# A two-helix minibinder against the COG4 C-terminal domain

A patch of leucines, methionine and tryptophan, interrupted by small and polar residues, poses a double problem: a binder has to cover the greasy surface without stranding the polar groups it buries. The patch considered here belongs to a conserved oligomeric Golgi complex subunit 4 (COG4) C-terminal domain-containing protein from flowering plants (Mesangiospermae). All structures and binding outcomes below were predicted by a model, and none was measured.

Target: MNNGFEKALNIGLEQLVATVIPRIPPVLDTVAPISYELSESEYADNEVNDPWVQRLLHAVETNVAWLQPLMTANNYDSLVHLVIDFVVKRLEVIMMQKRFSQIGGLQLDRDVRAIVSYFSSMTQRTVRDKFARLTQMATILNLEKVSEILDFWGENSGPMTWRFTPAEVRRVLSLRVDFKSEAIAALKL

Starting binder, 63 residues: GRAEIFAALQRRFNRTFEKLLRALRYRRENAGTEDAEEATRQYLEAIGEFKDAVDAFWNFLHS

Co-folded model of the target and the binder:
């Protein structure tokens, strides 16, 4: 659970977003019941159907456009980054409450990449770092088996800086419907 | 005229947003300190002022 500072910041962001871009929170709320226990056919269907990601990006684009001519360039850029912070925080909470198949992890990776790409087009400042936890979550959720995390952890992480504690990694692994709790508990992270 | 009112609303919108950003930073920097309660009060004030500025601008654009 986040410390009291992050909780207080999230409340402020909720008020700001509700005031300025009220259509974004309802779209994110529709993500909560969406299943990531996906088969290969469901994953393929998501490419041709109207996925929630496109609804979110449309809501962001249309709700922010009316503000751009009203704000200084610096203020607009700051607003964009506050919206990113809100979206990232809400999605992290939502995804941590789901169950995943391995293909579900692949779907999450695809969804996050699309969101990062869109927001990168709206600002000159770097966006990728704000999505690091979601990206790493997708990487964990796409593993073939529990022990594969060790190929990327500790001395094996290379240049990547993990944004998760060992306890958080175990929690993310536990979201996979097929990973056994005994294997997760036995990991030496 | 209408152009002058637009410009005034735009300045108010930008000023209140900038105040809100400063209040967010102040609150973050003072979490867990003796100033945390005052920082929260200033933040809530800034949110209210920004909300009023947004509402005023919205009403003008739709008047």
């Amino acid at each position: 659970m986040n410390n009291g500072f992050e909780k207080a910041l999230n409340i402020g962001l909720e008020q700001l977003v509700a005031t300025v871009i009220p259509r974004i929170p309802p779209v994110l709320d529709t993500v909560a019941p969406i299943s990531y226990e996906l088969s290969e056919s469901e994953y393929a269907d998501n490419e041709v159907n109207d996925p929630w990601v496109q609804r979110l990006l449309h809501a962001v684009e249309t709700n922010v456009a009316w503000l751009q001519p009203l704000m200084t360039a610096n203020n607009y850029d700051s607003l964009v980054h506050l919206v990113i912070d809100f979206v990232v925080k809400r999605l992290e909470v939502i995804m941590m409450q789901k169950r995943f198949s391995q293909i579900g992890g692949l779907q999450l990776d695809r969804d996050v990449r699309a969101i990062v790409s869109y927001f990168s087009s709206m600002t000159q400042r770097t966006v990728r770092d704000k999505f690091a936890r979601l990206t790493q979550m997708a990487t964990i959720l796409n593993l073939e088996k529990v022990s594969e995390i060790l190929d990327f952890w500790g001395e094996n992480s290379g240049p990547m800086t993990w944004r998760f504690t060992p306890a958080e990694v175990r929690r993310v692994l536990s979201l996979r419907v097929d990973f056994k709790s005994e294997a997760i508990a036995a990991l030496k992270l | 005229g209408r152009a002058e009112i637009f410009a005034a609303l735009q300045r108010r919108f930008n000023r209140t947003f900038e105040k809100l950003l400063r209040a967010l930073r102040y609150r973050r920097e003072n979490a867990g300190t003796e100033d945390a309660e005052e920082a929260t009060r200033q933040y809530l004030e800034a949110i209210g002022e920004f909300k009023d500025a947004v509402d005023a601008f919205w009403n003008f654009l739709h008047s």

Each variant was made from and compared with the working design, the best sequence up to that point.

## Helix 1, from target A8 to N75

The first change was R27->Y. Binder R27, late in helix 1, lay against target A8 and hydrogen-bonded to its backbone. The variant ranked far higher and became the working design. Tyrosine kept both interactions and also covered target G12, while helix 2 gained contacts with target Q15, T19 and W66. Alanine and glycine leave a flat stretch of helix, which probably suited a ring better than a flexible, charged chain.

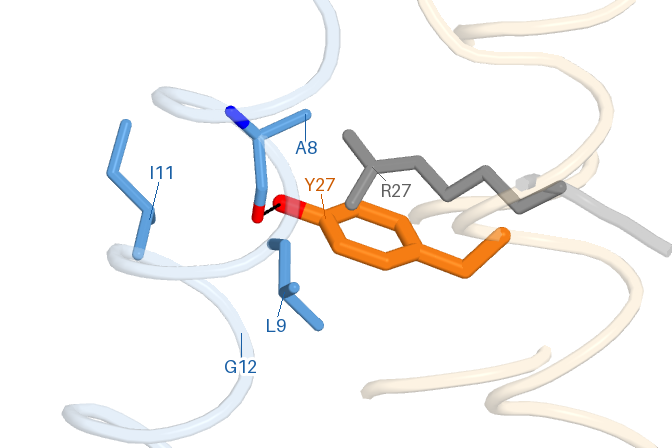
R27->Y beside target A8, L9, I11 and G12, with the old side chain gray, the new one orange and the target blue. These views use one predicted model apiece and draw its polar contacts as dashes; a bond that most other predictions lack is treated as absent in the text.

Y27->Q + R28->P replaced that tyrosine and its neighbour, which touched target L9. The predicted loss was large. Q27 found no stable partner, P28 met target F5, and helix 2 lost its new contacts with target Q15 and T19. Removing the ring and putting proline in a helix could both have contributed.

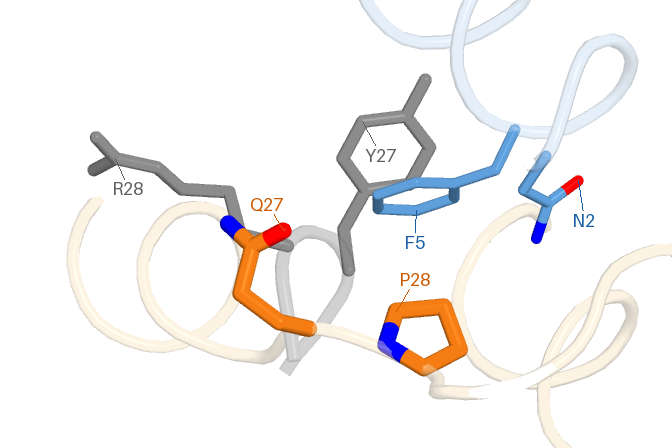
Y27->Q + R28->P near target N2 and F5, with the old binder superposed on the new pose.

F17->A removed a ring in the middle of helix 1 that nestled among target M71, N75, S78 and L79. This was predicted to be strongly deleterious. The binder could no longer be placed reliably, suggesting that the ring served as an anchor.

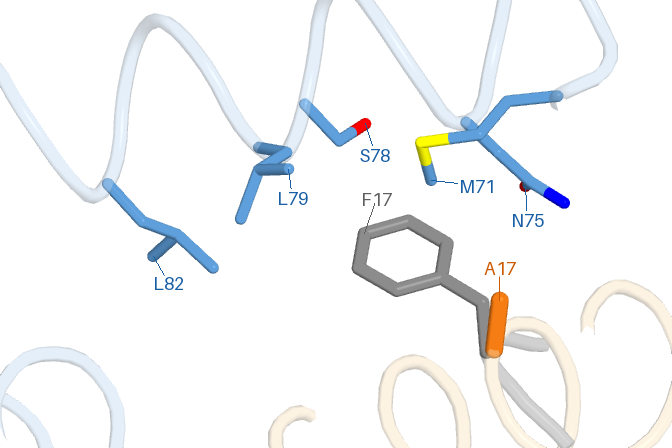
F17->A with target M71, N75, S78, L79 and L82.

Y27->T put a short, branched side chain where the ring covered target A8 and G12. It ranked lower. Threonine touched target F5 instead, and the binder's hydrogen bonds to the target backbone at A8 and G12 disappeared. It probably lacked the reach to stand in for tyrosine.

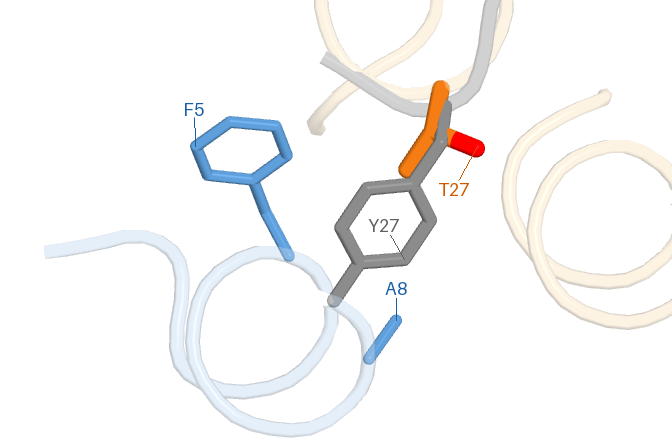
Y27->T near target F5 and A8, with the old binder overlaid on the new pose.

## Around target L70, T19 and N75

Q10->K + F57->M altered a residue on each helix. Both touched target L70, and Q10 also hydrogen-bonded to the backbone of target P69. The pair brought a predicted gain and joined Y27 in the working design. Both new side chains stayed on L70, while the hydrogen bond was lost. These contacts did not explain the gain, and neither change could be credited alone.

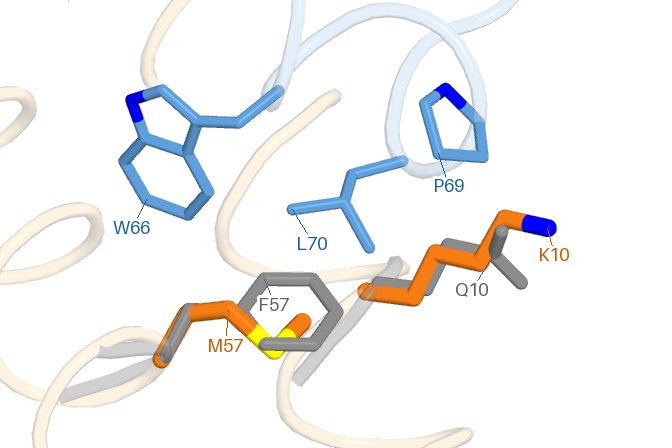
Q10->K + F57->M around target W66, P69 and L70.

K51->S shortened a helix 2 residue that rested on target T19. The variant ranked far lower. Serine kept that contact and even hydrogen-bonded to T19, so the contacts offered no clear cause. Serine's weaker helix propensity or the missing charge may have outweighed the new bond.

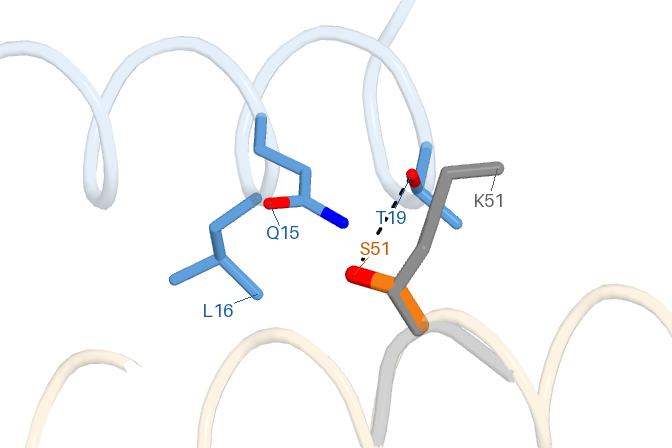
K51->S beside target Q15, L16 and T19, with the old binder superposed on the new pose.

F13->Y + E18->T changed a ring that touched target L67 and M71, along with a glutamate hydrogen-bonded to target N75. A large predicted loss followed. Y13 lay on target L70 instead, and T18 only grazed N75. A hydroxyl among nonpolar residues and a lost hydrogen bond were both plausible costs, but they could not be separated.

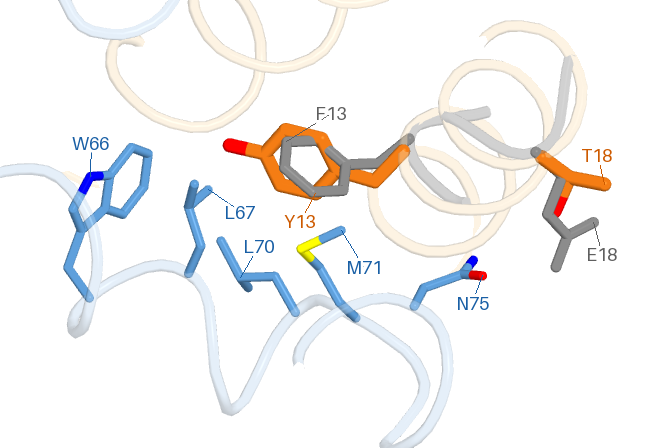
F13->Y + E18->T with target W66, L67, L70, M71 and N75.

## The binder's loop and the start of helix 1

A31->F enlarged the loop residue that sat against target F5. It was predicted to be deleterious. The new ring still touched F5 and gained no other partner, so its bulk may simply have been awkward in the turn.

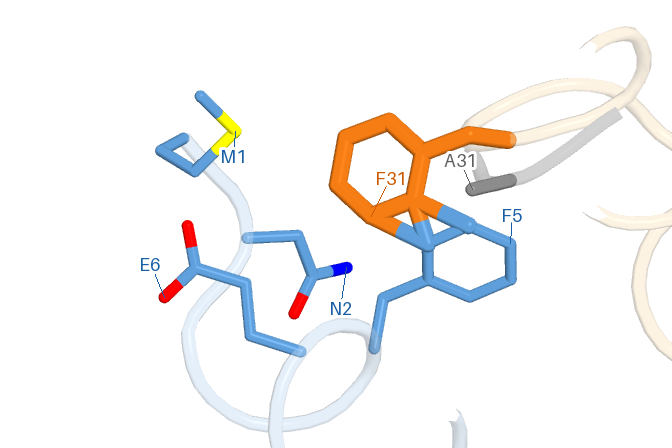
A31->F near target M1, N2, F5 and E6, with the old binder overlaid on the new pose.

K10->M exchanged the lysine lying on target L70 for an uncharged chain of similar length. The predicted loss was large, although methionine also reached L70. The contacts left this unexplained; perhaps the position favored a polar tip on a nonpolar stem, which lysine and glutamine both provide.

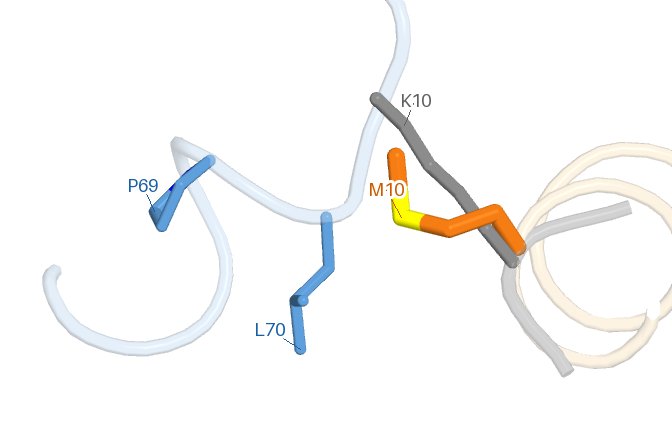
K10->M beside target P69 and L70.

## The middle of the interface

Y43->N replaced a helix 2 tyrosine that covered target G12 and hydrogen-bonded to its backbone. It ranked far lower. Asparagine made no such bond and scarcely reached G12, while binder Y27 lost G12 and binder I47 lost target T19. Glycine leaves the backbone accessible, but reaching it apparently took a long side chain.

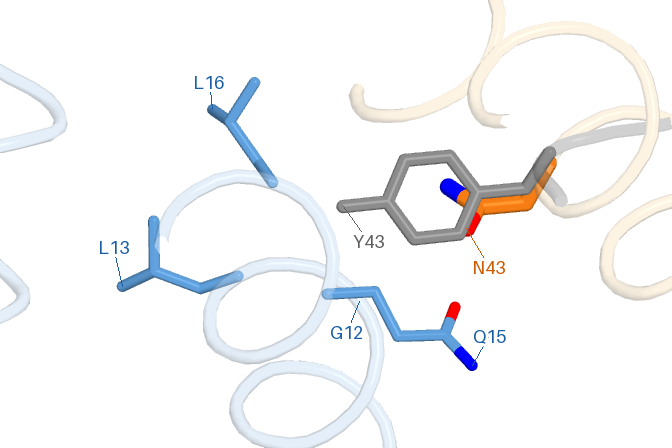
Y43->N with target G12, L13, Q15 and L16.

L24->V trimmed the helix 1 leucine that met target L82. The change was predicted to be strongly deleterious. The binder shifted, bringing V24 against target A8 and I11, and binder N14 lost its hydrogen bond to the backbone of target T72. Leucine's extra length had probably helped hold the helix in register.

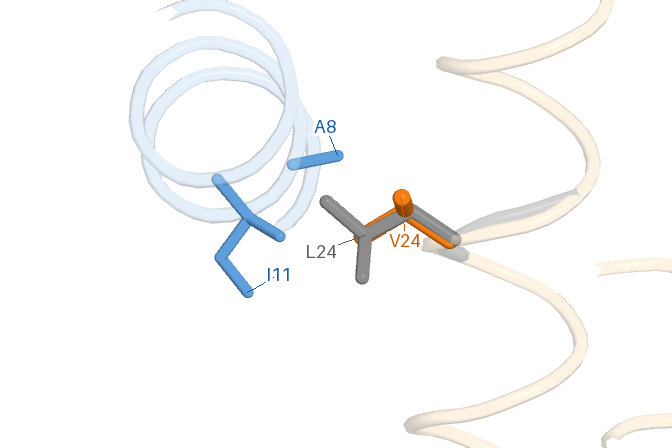
L24->V beside target A8 and I11, with the old binder superposed on the new pose.

L21->R + F50->H put polar groups at positions touching target S78 and V20, respectively. The variant ranked far lower. R21 merely brushed target N74, N75 and S78, H50 hardly met V20, and other binder residues lost contacts with target L16, W66 and L82. Either change could have loosened the nonpolar packing.

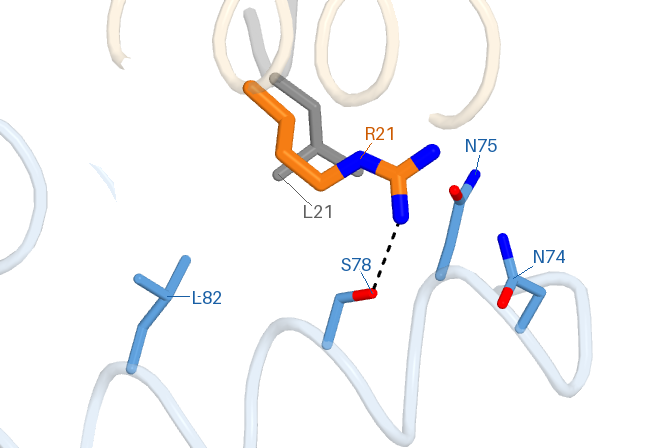
L21->R with target N74, N75, S78 and L82.

F17->I offered an aliphatic side chain in place of the ring among target M71, N75, S78 and L79. It gave a large predicted loss. Isoleucine retained M71 and N75 but missed S78 and L79, suggesting that hydrophobicity without the ring's reach was insufficient.

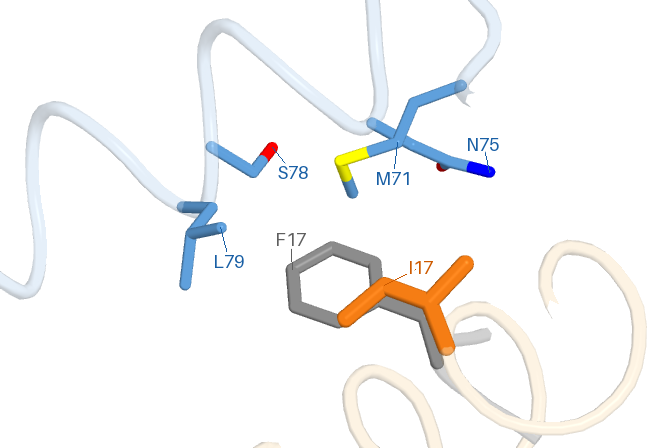
F17->I among target M71, N75, S78 and L79.

F17->H presented a smaller, polar ring to those same target residues. It ranked far lower, and the binder's placement became uncertain, as it had with alanine. Taken together, the variants at binder position 17 implied a need for both size and nonpolar character.

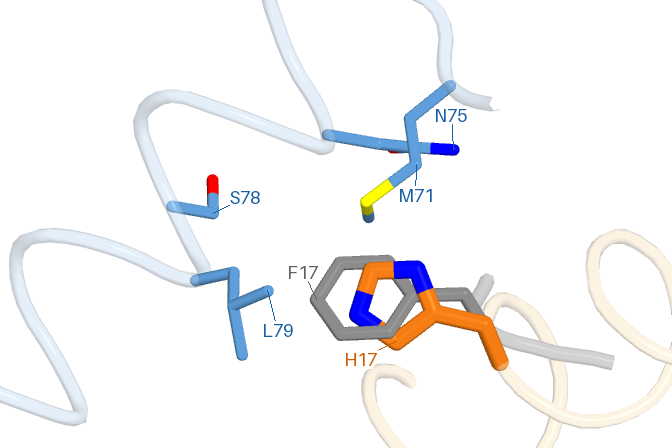
F17->H with target M71, N75, S78 and L79.

F50->W enlarged the helix 2 ring resting on target V20. The result was a predicted loss. Tryptophan kept V20 and also reached target L79, so the contacts did not account for it. The larger ring may have crowded the interface.

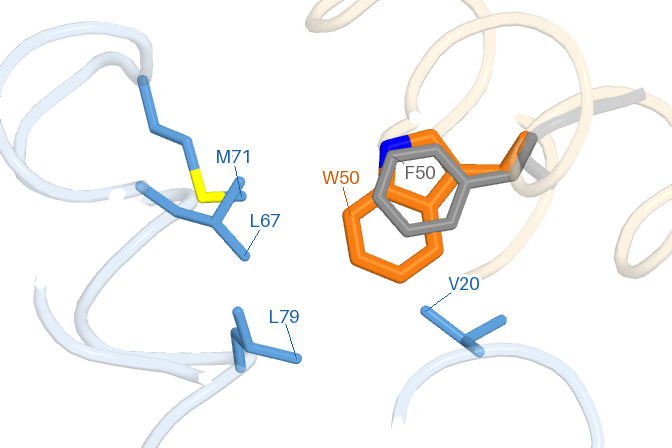
F50->W among target V20, L67, M71 and L79.

## From the loop back along helix 1

A31->S added a hydroxyl to the loop alanine beside target F5. It was predicted to be neutral, and the working design kept alanine. Serine only skimmed target G4, F5 and A8, suggesting that close packing here contributed little.

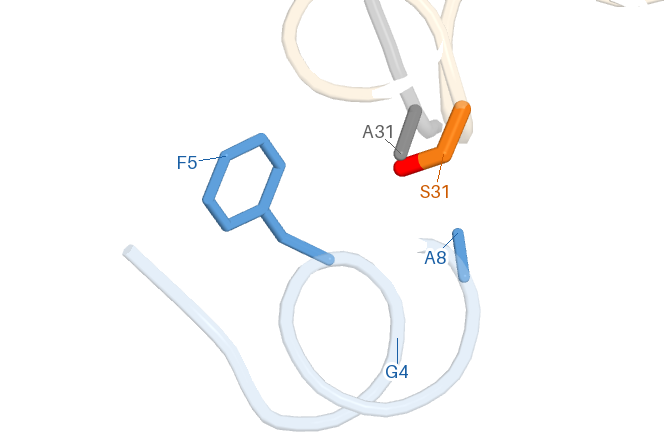
A31->S near target G4, F5 and A8.

L21->H replaced the leucine lying over target S78. This variant ranked far lower. Histidine made only glancing contact with target S78 and L82. Although serine is polar, this spot seemed to favor a snug aliphatic cover, consistent with the earlier variant containing R21.

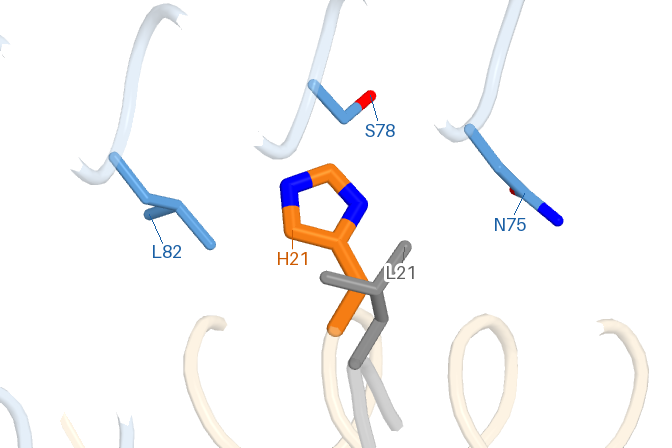
L21->H beside target N75, S78 and L82.

F13->L put a smaller hydrophobic side chain where the ring touched target L67 and M71. The predicted gain was large, and the change entered the working design. Binder L13 touched target L67 and L70. Elsewhere, binder F17 reached target L82, binder F50 reached target M71, and binder M57 reached target W66. Less bulk at position 13 probably let both helices settle more closely.

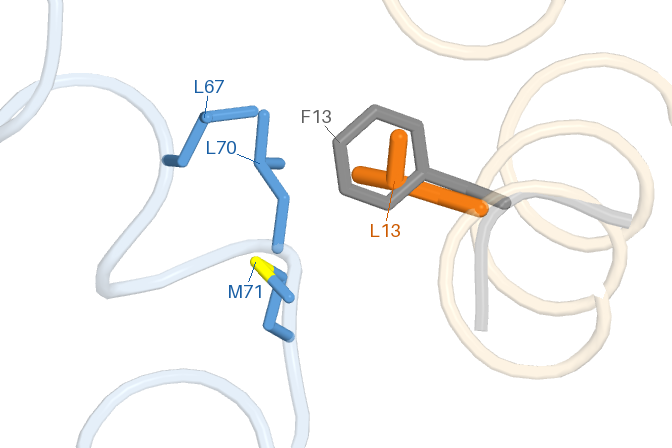
F13->L among target L67, L70 and M71.

## The whole interface

The best design overall carried Q10->K + F13->L + R27->Y + F57->M. It ranked far higher than the start, and its interface was predicted with confidence.

Final binder: GRAEIFAALKRRLNRTFEKLLRALRYYRENAGTEDAEEATRQYLEAIGEFKDAVDAMWNFLHS

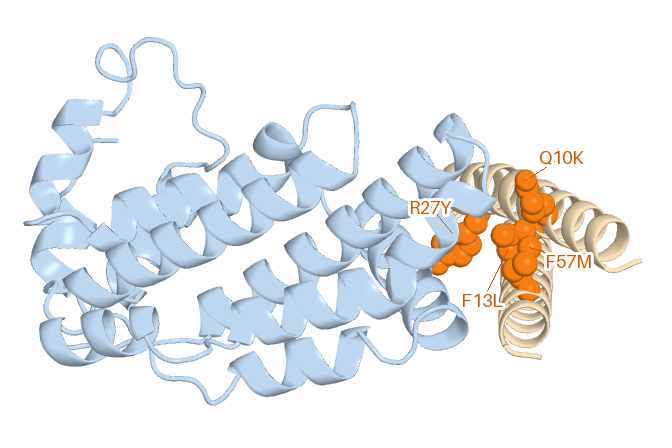
The final complex, with the target pale blue, the binder pale orange and the side chains that differ from the start as orange spheres.

At the centre of this site, the predictions favored nonpolar binder side chains of closely matched size: phenylalanine at 17 among target M71, N75, S78, L79 and L82, leucine at 13 against target L67 and L70, leucines at 21 and 24 over target S78 and L82, and phenylalanine at 50 on target V20. Over target A8 and G12, they favored tyrosines at binder positions 27 and 43, each covering a small residue and hydrogen-bonding to its backbone.

Around that core, the preferred binder had lysines at 10 and 51 and a small residue at 31. Its M57, beside target W66 and L70, was introduced only together with K10. Its N14 and E18 hydrogen-bonded to target N75, though neither was varied alone.

The predictions argued against polar replacements in the core, shorter side chains at binder positions 17, 24, 27, 43 and 51, and extra bulk at 13, 31 and 50. An added contact or hydrogen bond was no guarantee of a predicted gain; the largest came when a change also brought other binder residues onto the target.